# Reshaping a minibinder against a TetR family regulator

The starting design was an 80-residue minibinder with three helices set against its target, a bacterial TetR family transcriptional regulator.

Target sequence: MRVMTNSIPQTERRRDALSKERIVEAAIEILDSSGESGLTFRALAARLATGSGAIYWHVANKDELLAAATDHIVARVMAEMAKSPGPREAVRTIALGVFDAIDVHPWVGAQMQRAPWHTSMLQIFDSLGRQLEALGVPQAAQFDAATALLSYILGVAGQNASNARMHGQDPDRAGVLAKTAAHWAQLDAEEYPFVTKVAHQMNDHDDTAQFLAGIDLILAGIEALR

Starting binder: MSYSSDELAEIADEYMEEFYEQFAGEDLDEDEENFAAAMYLVRRFRDPYPDADDESKRKIGEFFERFARGNGFDIDELLR

This is the structural model for those sequences.
């Protein structure tokens, strides 16, 4: 047996015991500050003052780490939903929480796109379904109702993230909306009668308020099925 | 001998120092390096640690299962 009696050099750099949870938390910090390209096992090891071997001991690869980081963010949303006073408000809390999570952490939306129906998506869908059951939605309608809510949430959040990427270095979202409204107002009203009619509403646009209005429209339709 | 998960992680760090020394000068992209490093750890842990007790061997087995599942390996083929 070769001498493998001592790991003193590595232990001199550690402050606390390393856990998968600490690795995931550090990964989220890197993802938020530097994006997915900044997330490397060497960057994690440096941030945690440990060796990269300790990282590999806890996580199999970068994809697992991204999935675990996404699950961590979604778990915060689910914890806030649990404080809701009833199932209707719980649905609104889940919806807004996921929408905000993707807005603040664009890599969450990207990860859900790459790995649909993994833990995060299942948690969101299952939670929505349980709230619809508590609302008294008939069992025969529960799957379609939960699917409609999930599709709306992810579709709007994904569209907002895509728009942010296209405008990349836009320091003035109000200015972008104003230019869009001006463009809509100048369209041919015979070709675009609705778009020209509502162009002024773009100036008063609030992404969160619009998102919740859509949730409330869907919930009103779902509640009519009771 | 009973090894904690933290002690096994420290041993993994020692094995990774071996890996970087052995593979110095290789031109690996990040994905290639991550896979090669993880496979190196699997190989090093596959050899019996001579004084590890059953509990420590179970923890090493869990590492093998995580790696196999995360990378699409059949665990029996991985450990043959």
């Amino acid at each position: 047996m070769r001498v493998m009696t001592n790991s003193i050099p590595q232990t001199e750099r550690r402050r606390d015991a390393l856990s998968k949870e600490r690795i995931v938390e550090a990964a989220i910090e890197i993802l938020d500050s530097s994006g997915e390209s900044g997330l490397t096992f060497r960057a994690l090891a440096a941030r945690l003052a440990t060796g990269s071997g300790a990282i590999y001991w806890h996580v199999a690869n970068k994809d697992e780490l991204l999935a675990a980081a996404t699950d961590h963010i979604v778990a915060r949303v689910m914890a806030e939903m649990a404080k809701s006073p009833g199932p209707r408000e719980a649905v609104r809390t889940i919806a807004l929480g996921v929408f905000d999570a993707i807005d603040v952490h664009p890599w969450v939306g990207a990860q859900m796109q790459r790995a649909p129906w993994h833990t995060s998506m299942l948690q969101i869908f299952d939670s929505l379904g349980r709230q619809l059951e508590a609302l008294g939605v008939p069992q025969a309608a529960q799957f379609d109702a939960a699917t409609a809510l999930l599709s709306y949430i992810l579709g709007v959040a994904g569209q907002n993230a895509s728009n942010a990427r296209m405008h990349g270095q836009d320091p003035d979202r109000a200015g972008v909306l104003a230019k869009t409204a001006a463009h809509w107002a100048q369209l041919d009203a015979e070709e675009y009668p609705f778009v020209t009619k509502v162009a002024h509403q773009m100036n008063d646009h609030d992404d969160t308020a619009q998102f919740l209005a859509g949730i409330d429209l869907i919930l009103a339709g779902i509640e009519a099925l009771r | 001998m009973s090894y904690s998960s933290d002690e096994l992680a420290e041993i993994a760090d020692e094995y990774m120092e071996e890996f970087y020394e052995q593979f110095a000068g290789e031109d690996l992209d990040e994905d290639e390096e991550n896979f090669a490093a993880a496979m190196y750890l699997v190989r090093r842990f596959r050899d019996p640690y001579p004084d590890a007790d059953d509990e420590s061997k179970r923890k090493i087995g869990e590492f093998f299962e995580r790696f196999a599942r995360g990378n699409g390996f059949d665990i029996d083929e991985l450990l043959r």

The binder's first helix lay along the target's Gly51, Gly53, Ala54 and Trp57. Its second covered the target's Tyr56 and formed salt bridges with Arg42 and Lys62, while its third reached the target's Trp57 and Asn61.

All structures and binding outcomes here are computed predictions, not assay measurements. Each candidate carried replacements in the binder and was compared with the working design, the best one so far.

## Leu41Asn

I'd call Leu41Asn a heavy loser for predicted binding. The binder's Leu41 had rested against the target's Tyr56, and with asparagine no reliable pose emerged. A small polar amide was probably a poor substitute for a hydrophobic surface beside that ring.

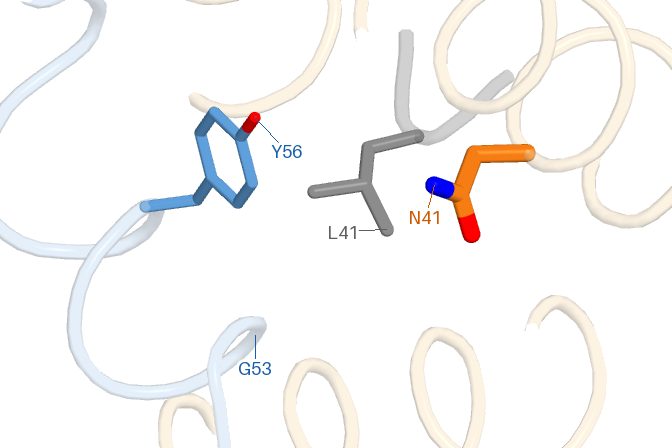
Leu41Asn near the target's Gly53 and Tyr56, with the old side chain gray, the new one orange and target residues blue. The close-ups each come from a single predicted structure, whose polar contacts are dashed; the description keeps to bonds found in a majority of the models.

## Leu8Phe

Per the model, Leu8Phe probably enhanced recognition of the target. Both side chains packed against the target's Trp57, but phenylalanine's broad aromatic face may have fitted the indole ring better. This became the working design.

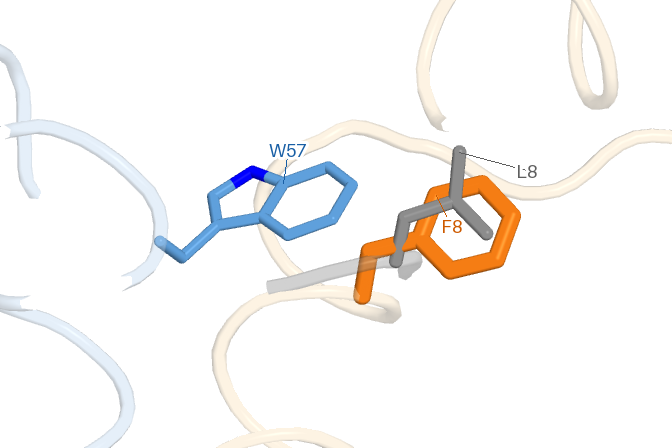
Leu8Phe beside the target's Trp57.

## Phe45Tyr, Tyr49His and Arg66His

Here's the deal with Phe45Tyr, Tyr49His and Arg66His: predicted binding was far worse. The binder's Phe45 and Tyr49 had touched the target's Trp57 and Asn6, respectively, and its Arg66 had hydrogen-bonded to Trp57's backbone. The candidate had no dependable pose, and blame could not be assigned to one replacement.

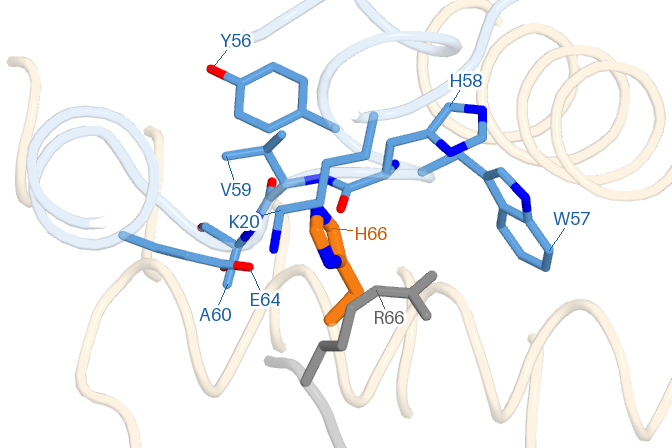
Arg66His, laid onto the earlier design's pose, near the target's Tyr56, Trp57 and Ala60.

## Tyr20Ser

Summary for Tyr20Ser: a neutral change in predicted binding. Serine gave up tyrosine's packing against the target's Arg42 and its hydrogen bond to the target's Ser52. The binder's Glu10 also lost a salt bridge to the target's Arg14. These contacts seemed dispensable, but with no gain, Tyr20 stayed.

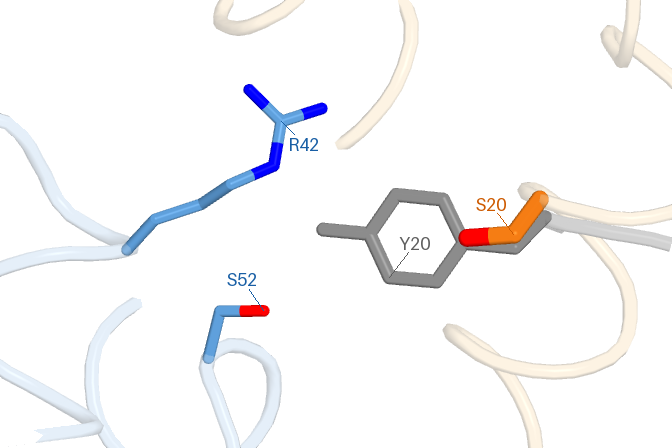
Tyr20Ser with the target's Arg42 and Ser52.

## Glu7Gln, Ala12Tyr and Ile60Leu

I'd call Glu7Gln, Ala12Tyr and Ile60Leu a big loser for modelled binding. No convincing pose remained. The binder's Glu7 and Ile60 had only grazed the target, whereas Ala12 sat against the target's Gly53. Crowding by tyrosine there was a plausible cause, though it was not tested alone.

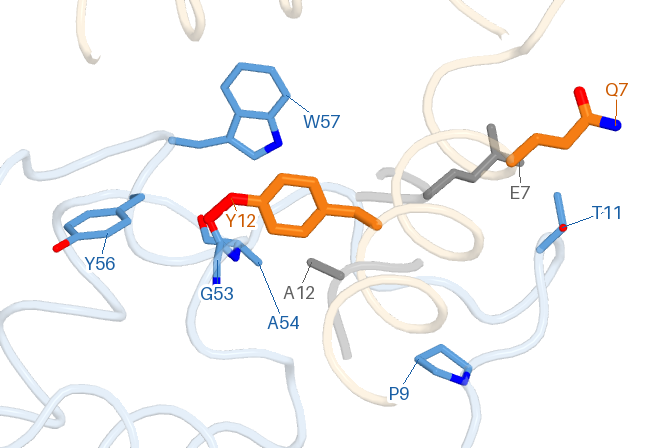
Ala12Tyr and Glu7Gln near the target's Thr11, Gly53 and Trp57.

## Ile11His, Asn34Met and Lys59Ile

Per the model, Ile11His, Asn34Met and Lys59Ile probably impaired recognition severely, leaving the pose uncertain. Methionine could not reproduce the hydrogen bond from the binder's Asn34 to the target's Tyr56. The other two positions had little or no target contact, but either replacement might have disturbed the binder itself.

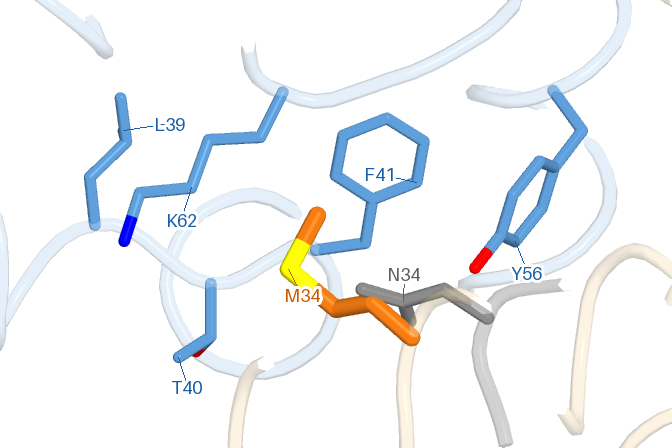
Asn34Met near the target's Phe41, Tyr56 and Lys62.

## Ile11Glu

The Ile11Glu candidate was predicted to bind far worse, with no trustworthy pose. The binder's Ile11 had no steady contact with the target, so the interface did not explain this. Perhaps its hydrophobic side chain helped hold the binder's helices together.

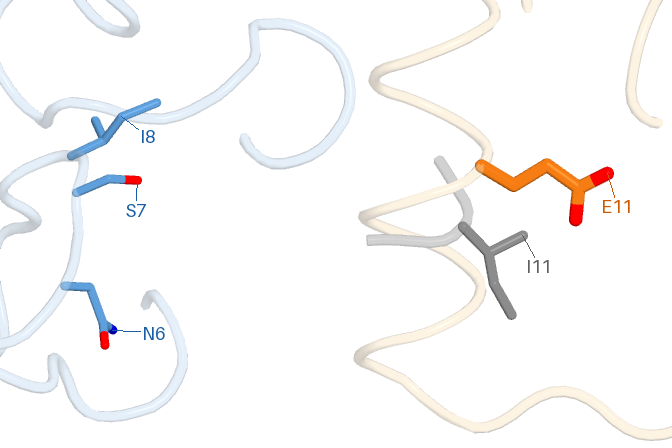
Ile11Glu near the target's Asn6, Ser7 and Ile8.

## Tyr3His, Ala12Val and Tyr20Lys

Summary for Tyr3His, Ala12Val and Tyr20Lys: a major predicted setback. The model could not place this candidate reliably. Branched valine may have crowded the target's Gly53, while lysine may have been repelled by the target's Arg42. The binder's Tyr3 had merely brushed the target's Ser7.

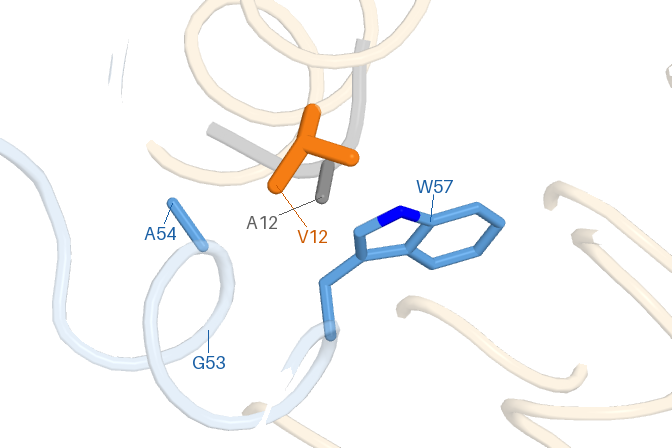
Ala12Val beside the target's Gly53, Ala54 and Trp57.

## Asp13Tyr, Glu14Asn and Asn34Leu

I'd call Asp13Tyr, Glu14Asn and Asn34Leu a substantial loser for computed binding. The binder's Asp13 had hydrogen-bonded to the target's backbone at Gly51, Gly53 and Ala54, a snug site that probably suited tyrosine poorly. Leucine could not keep Asn34's hydrogen bond to the target's Tyr56, and the binder's Glu14 had no steady partner. No credible pose survived to separate these effects.

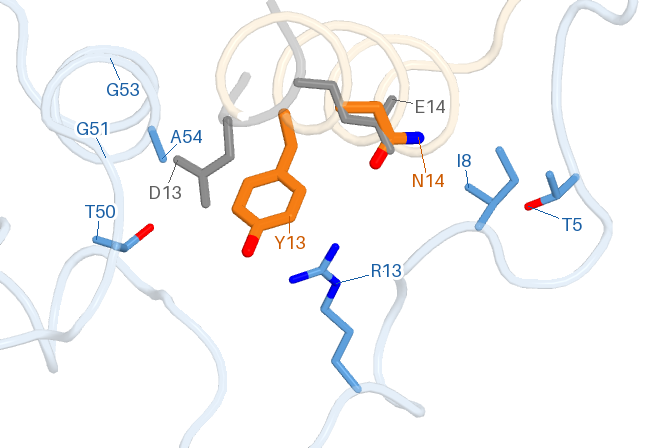
Asp13Tyr and Glu14Asn near the target's Arg13, Gly51, Gly53 and Ala54.

## Asp13Asn, Asn34His and Arg66Gln

Per the model, Asp13Asn, Asn34His and Arg66Gln together probably enhanced recognition. The binder's Asn13 kept hydrogen bonds to the backbone of the target's Gly53 and Ala54. Its His34 preserved the bond to the target's Tyr56 and added packing against Asn61. Glutamine gave up Arg66's bond to the target's Trp57 backbone and only skimmed Ala60.

The pose shifted, bringing the binder's Phe67 against the target's Tyr56 and Ala60 and moving its Asn71 hydrogen bond from the target's Asn61 to the Ala60 backbone. Retaining hydrogen-bonding groups at binder positions 13 and 34 may have helped, but no replacement earned individual credit. All three entered the working design.

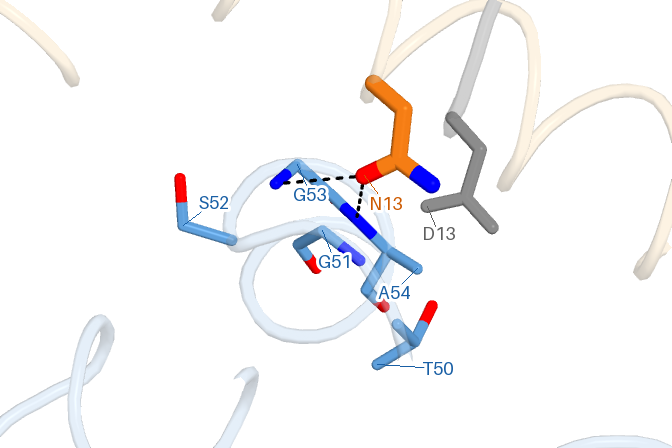
Asp13Asn beside the target's Thr50 through Ala54.

## Asp6Arg, Ala9Leu and Glu33Gln

Here's the deal with Asp6Arg, Ala9Leu and Glu33Gln: modelled binding fell sharply, and the pose became unreliable. Glutamine removed the charge behind Glu33's salt bridge to the target's Arg42. Leucine may have fitted poorly where Ala9 met the target's Ala54 and Trp57, and the binder's new Arg6 added positive charge near an arginine-rich stretch of the target. Any of these could have contributed.

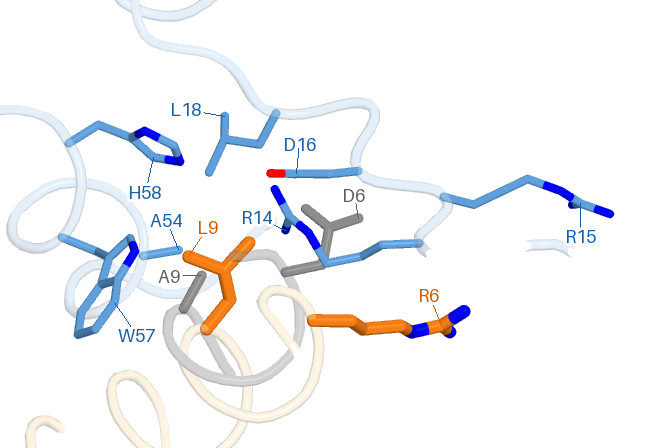
Ala9Leu and Asp6Arg near the target's Arg15, Leu18, Ala54 and Trp57.

## Asp6Ala, Glu14Arg and Phe63Val

Summary for Asp6Ala, Glu14Arg and Phe63Val: a large predicted setback. Neither Ala6 nor Arg14 of the binder held a steady target contact. Its Val63 still touched the target's Trp57, so the contacts alone explained little, although valine offered less surface than phenylalanine.

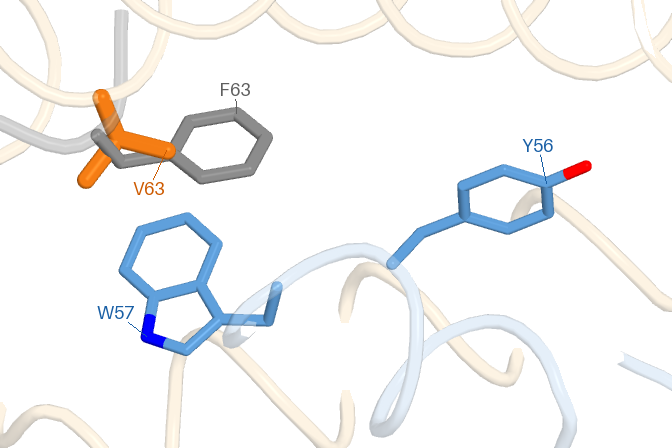
Phe63Val beside the target's Tyr56 and Trp57.

## Asp6Ala, Ala9Gln and Glu10Ala

I'd call Asp6Ala, Ala9Gln and Glu10Ala neutral for predicted binding. In a shifted pose, the binder's Gln9 kept alanine's packing, reached the target's Ala17 and Leu18, and hydrogen-bonded to His58 and the Leu18 backbone. The binder's Ala6 and Ala10 touched the target's Ala17 and Glu12, respectively, while its Ser5 lost a hydrogen bond to the target's Trp57. The added contacts brought no clear gain, and the working design stood.

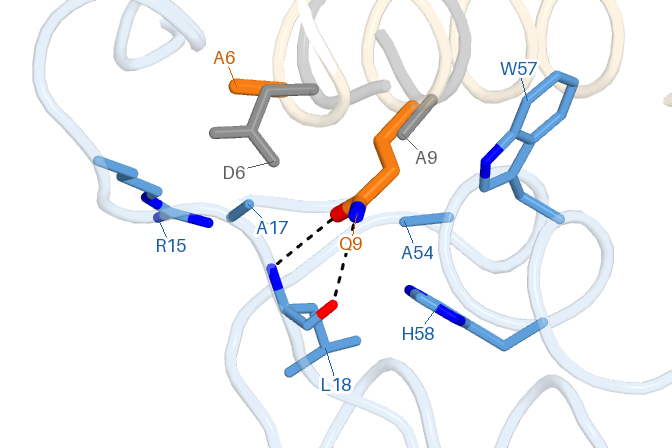
Ala9Gln and Asp6Ala near the target's Ala17, Leu18 and His58, with the old binder laid onto the new pose.

## Asp6Ala, Ala9Gln and Phe67Leu

Per the model, Asp6Ala, Ala9Gln and Phe67Leu probably improved recognition. The binder's Ala6 and Gln9 made the same contacts as in the previous candidate, and its Leu67 stayed against the target's Ala60 while leaving Tyr56. The binder's Asn13 gained a hydrogen bond to the target's Thr50, and its Met16 and Tyr20 settled against the target's Ser52. Ser5's bond to the target's Trp57 and Glu33's salt bridge to the target's Arg42 disappeared.

The advantage over the previous candidate could have come from introducing Leu67, keeping Glu10, or both. All three replacements were carried forward.

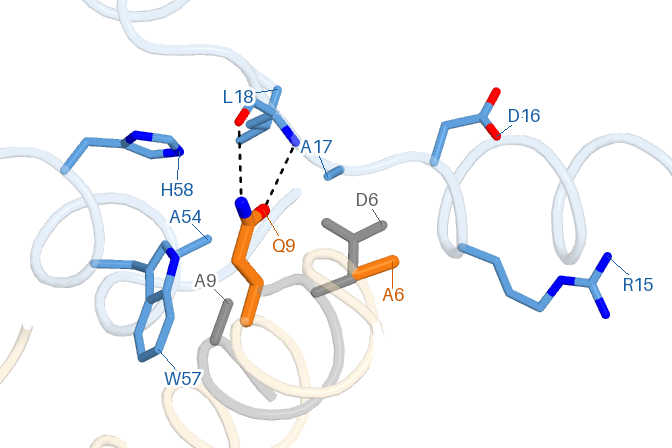
Ala9Gln and Asp6Ala near the target's Ala17, Leu18, Trp57 and His58.

## Phe8Leu, Met16Gln and Glu30Tyr

The Phe8Leu, Met16Gln and Glu30Tyr candidate was predicted to bind worse. Leucine still met the target's Trp57 but undid an earlier favorable replacement. Glutamine lost methionine's contact with the target's Ser52, and tyrosine traded a salt bridge to the target's Lys62 for packing on Thr40 and Lys62. Hydrogen bonds to the target's Leu18, Thr50 and Ser52 also vanished, and the returning salt bridge to its Arg42 apparently did not compensate.

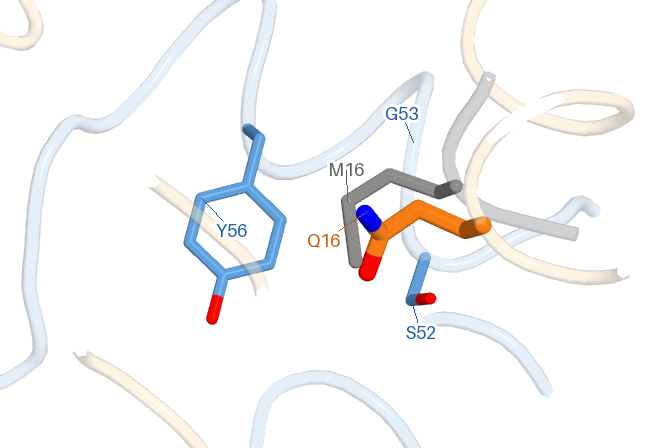
Met16Gln beside the target's Ser52, Gly53 and Tyr56.

## Glu14Arg

Summary for Glu14Arg: a neutral change in computed binding. Neither side chain made steady contact with the target, which probably explained why reversing the charge mattered so little. The working design kept Glu14.

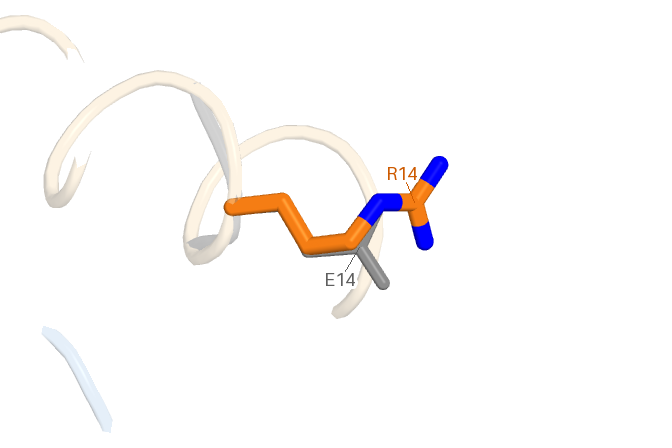
Glu14Arg, with no target residue close enough to be drawn.

## Glu14Arg, Glu33Arg and Phe63Val

I'd call Glu14Arg, Glu33Arg and Phe63Val a heavy loser for predicted binding, with no reliable pose. Since Glu14Arg alone had been neutral, suspicion fell on the others. Valine removed a ring that had contacted the target's Tyr56 and Trp57, and both candidates carrying it fared very poorly. The binder's Arg33 might also have been repelled by the target's Arg42.

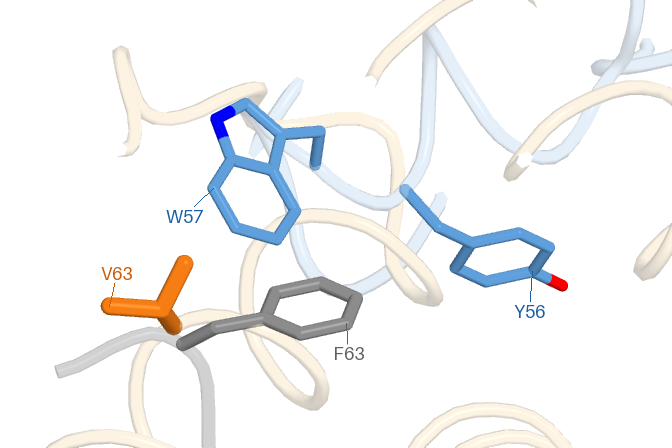
Phe63Val, laid onto the earlier design's pose, beside the target's Tyr56 and Trp57.

## The final design

The best design combined Asp6Ala, Leu8Phe, Ala9Gln, Asp13Asn, Asn34His, Arg66Gln and Phe67Leu. It was predicted to bind far better than the start, with a confidently modelled interface.

Final binder: MSYSSAEFQEIANEYMEEFYEQFAGEDLDEDEEHFAAAMYLVRRFRDPYPDADDESKRKIGEFFEQLARGNGFDIDELLR

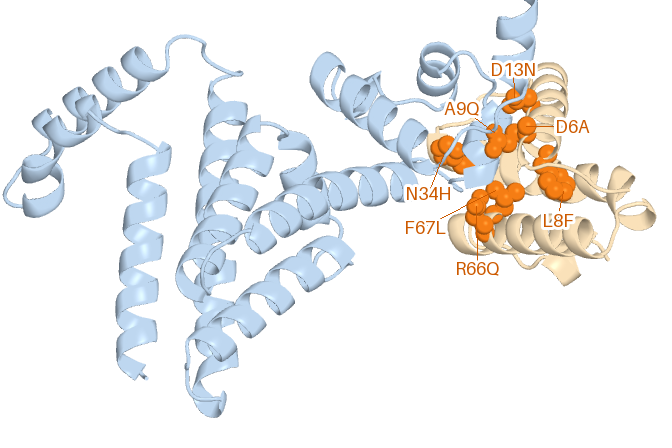
The final complex, with the target pale blue, the binder pale orange and side chains that differ from the start as orange spheres.

## What this target wants

The predictions favored hydrophobic cover for the target's Tyr56 and Trp57, supplied by the binder's Phe8, Met16, Ala37, Leu41, Phe45 and Phe63. Single replacements supported Phe8 and Leu41 most directly.

Around that patch, they favored well-placed polar groups, although these arrived in combinations. The binder's Gln9 reached the target's Leu18 backbone and His58, its Asn13 met the target's Thr50 and the Gly53–Ala54 backbone, and its His34 bonded to the target's Tyr56. The binder's Gln66, Leu67, Gly70 and Asn71 lined the target's Tyr56–Asn61 stretch, while its Glu30 paired with the target's Lys62.

Binder position 14 tolerated arginine and position 20 tolerated serine. The predictions argued against asparagine at 41 and glutamate at 11, even though Ile11 made no steady target contact. More tentatively, they favored keeping position 12 small and avoiding bulk at 13, purely hydrophobic side chains at 34 and a smaller side chain at 63.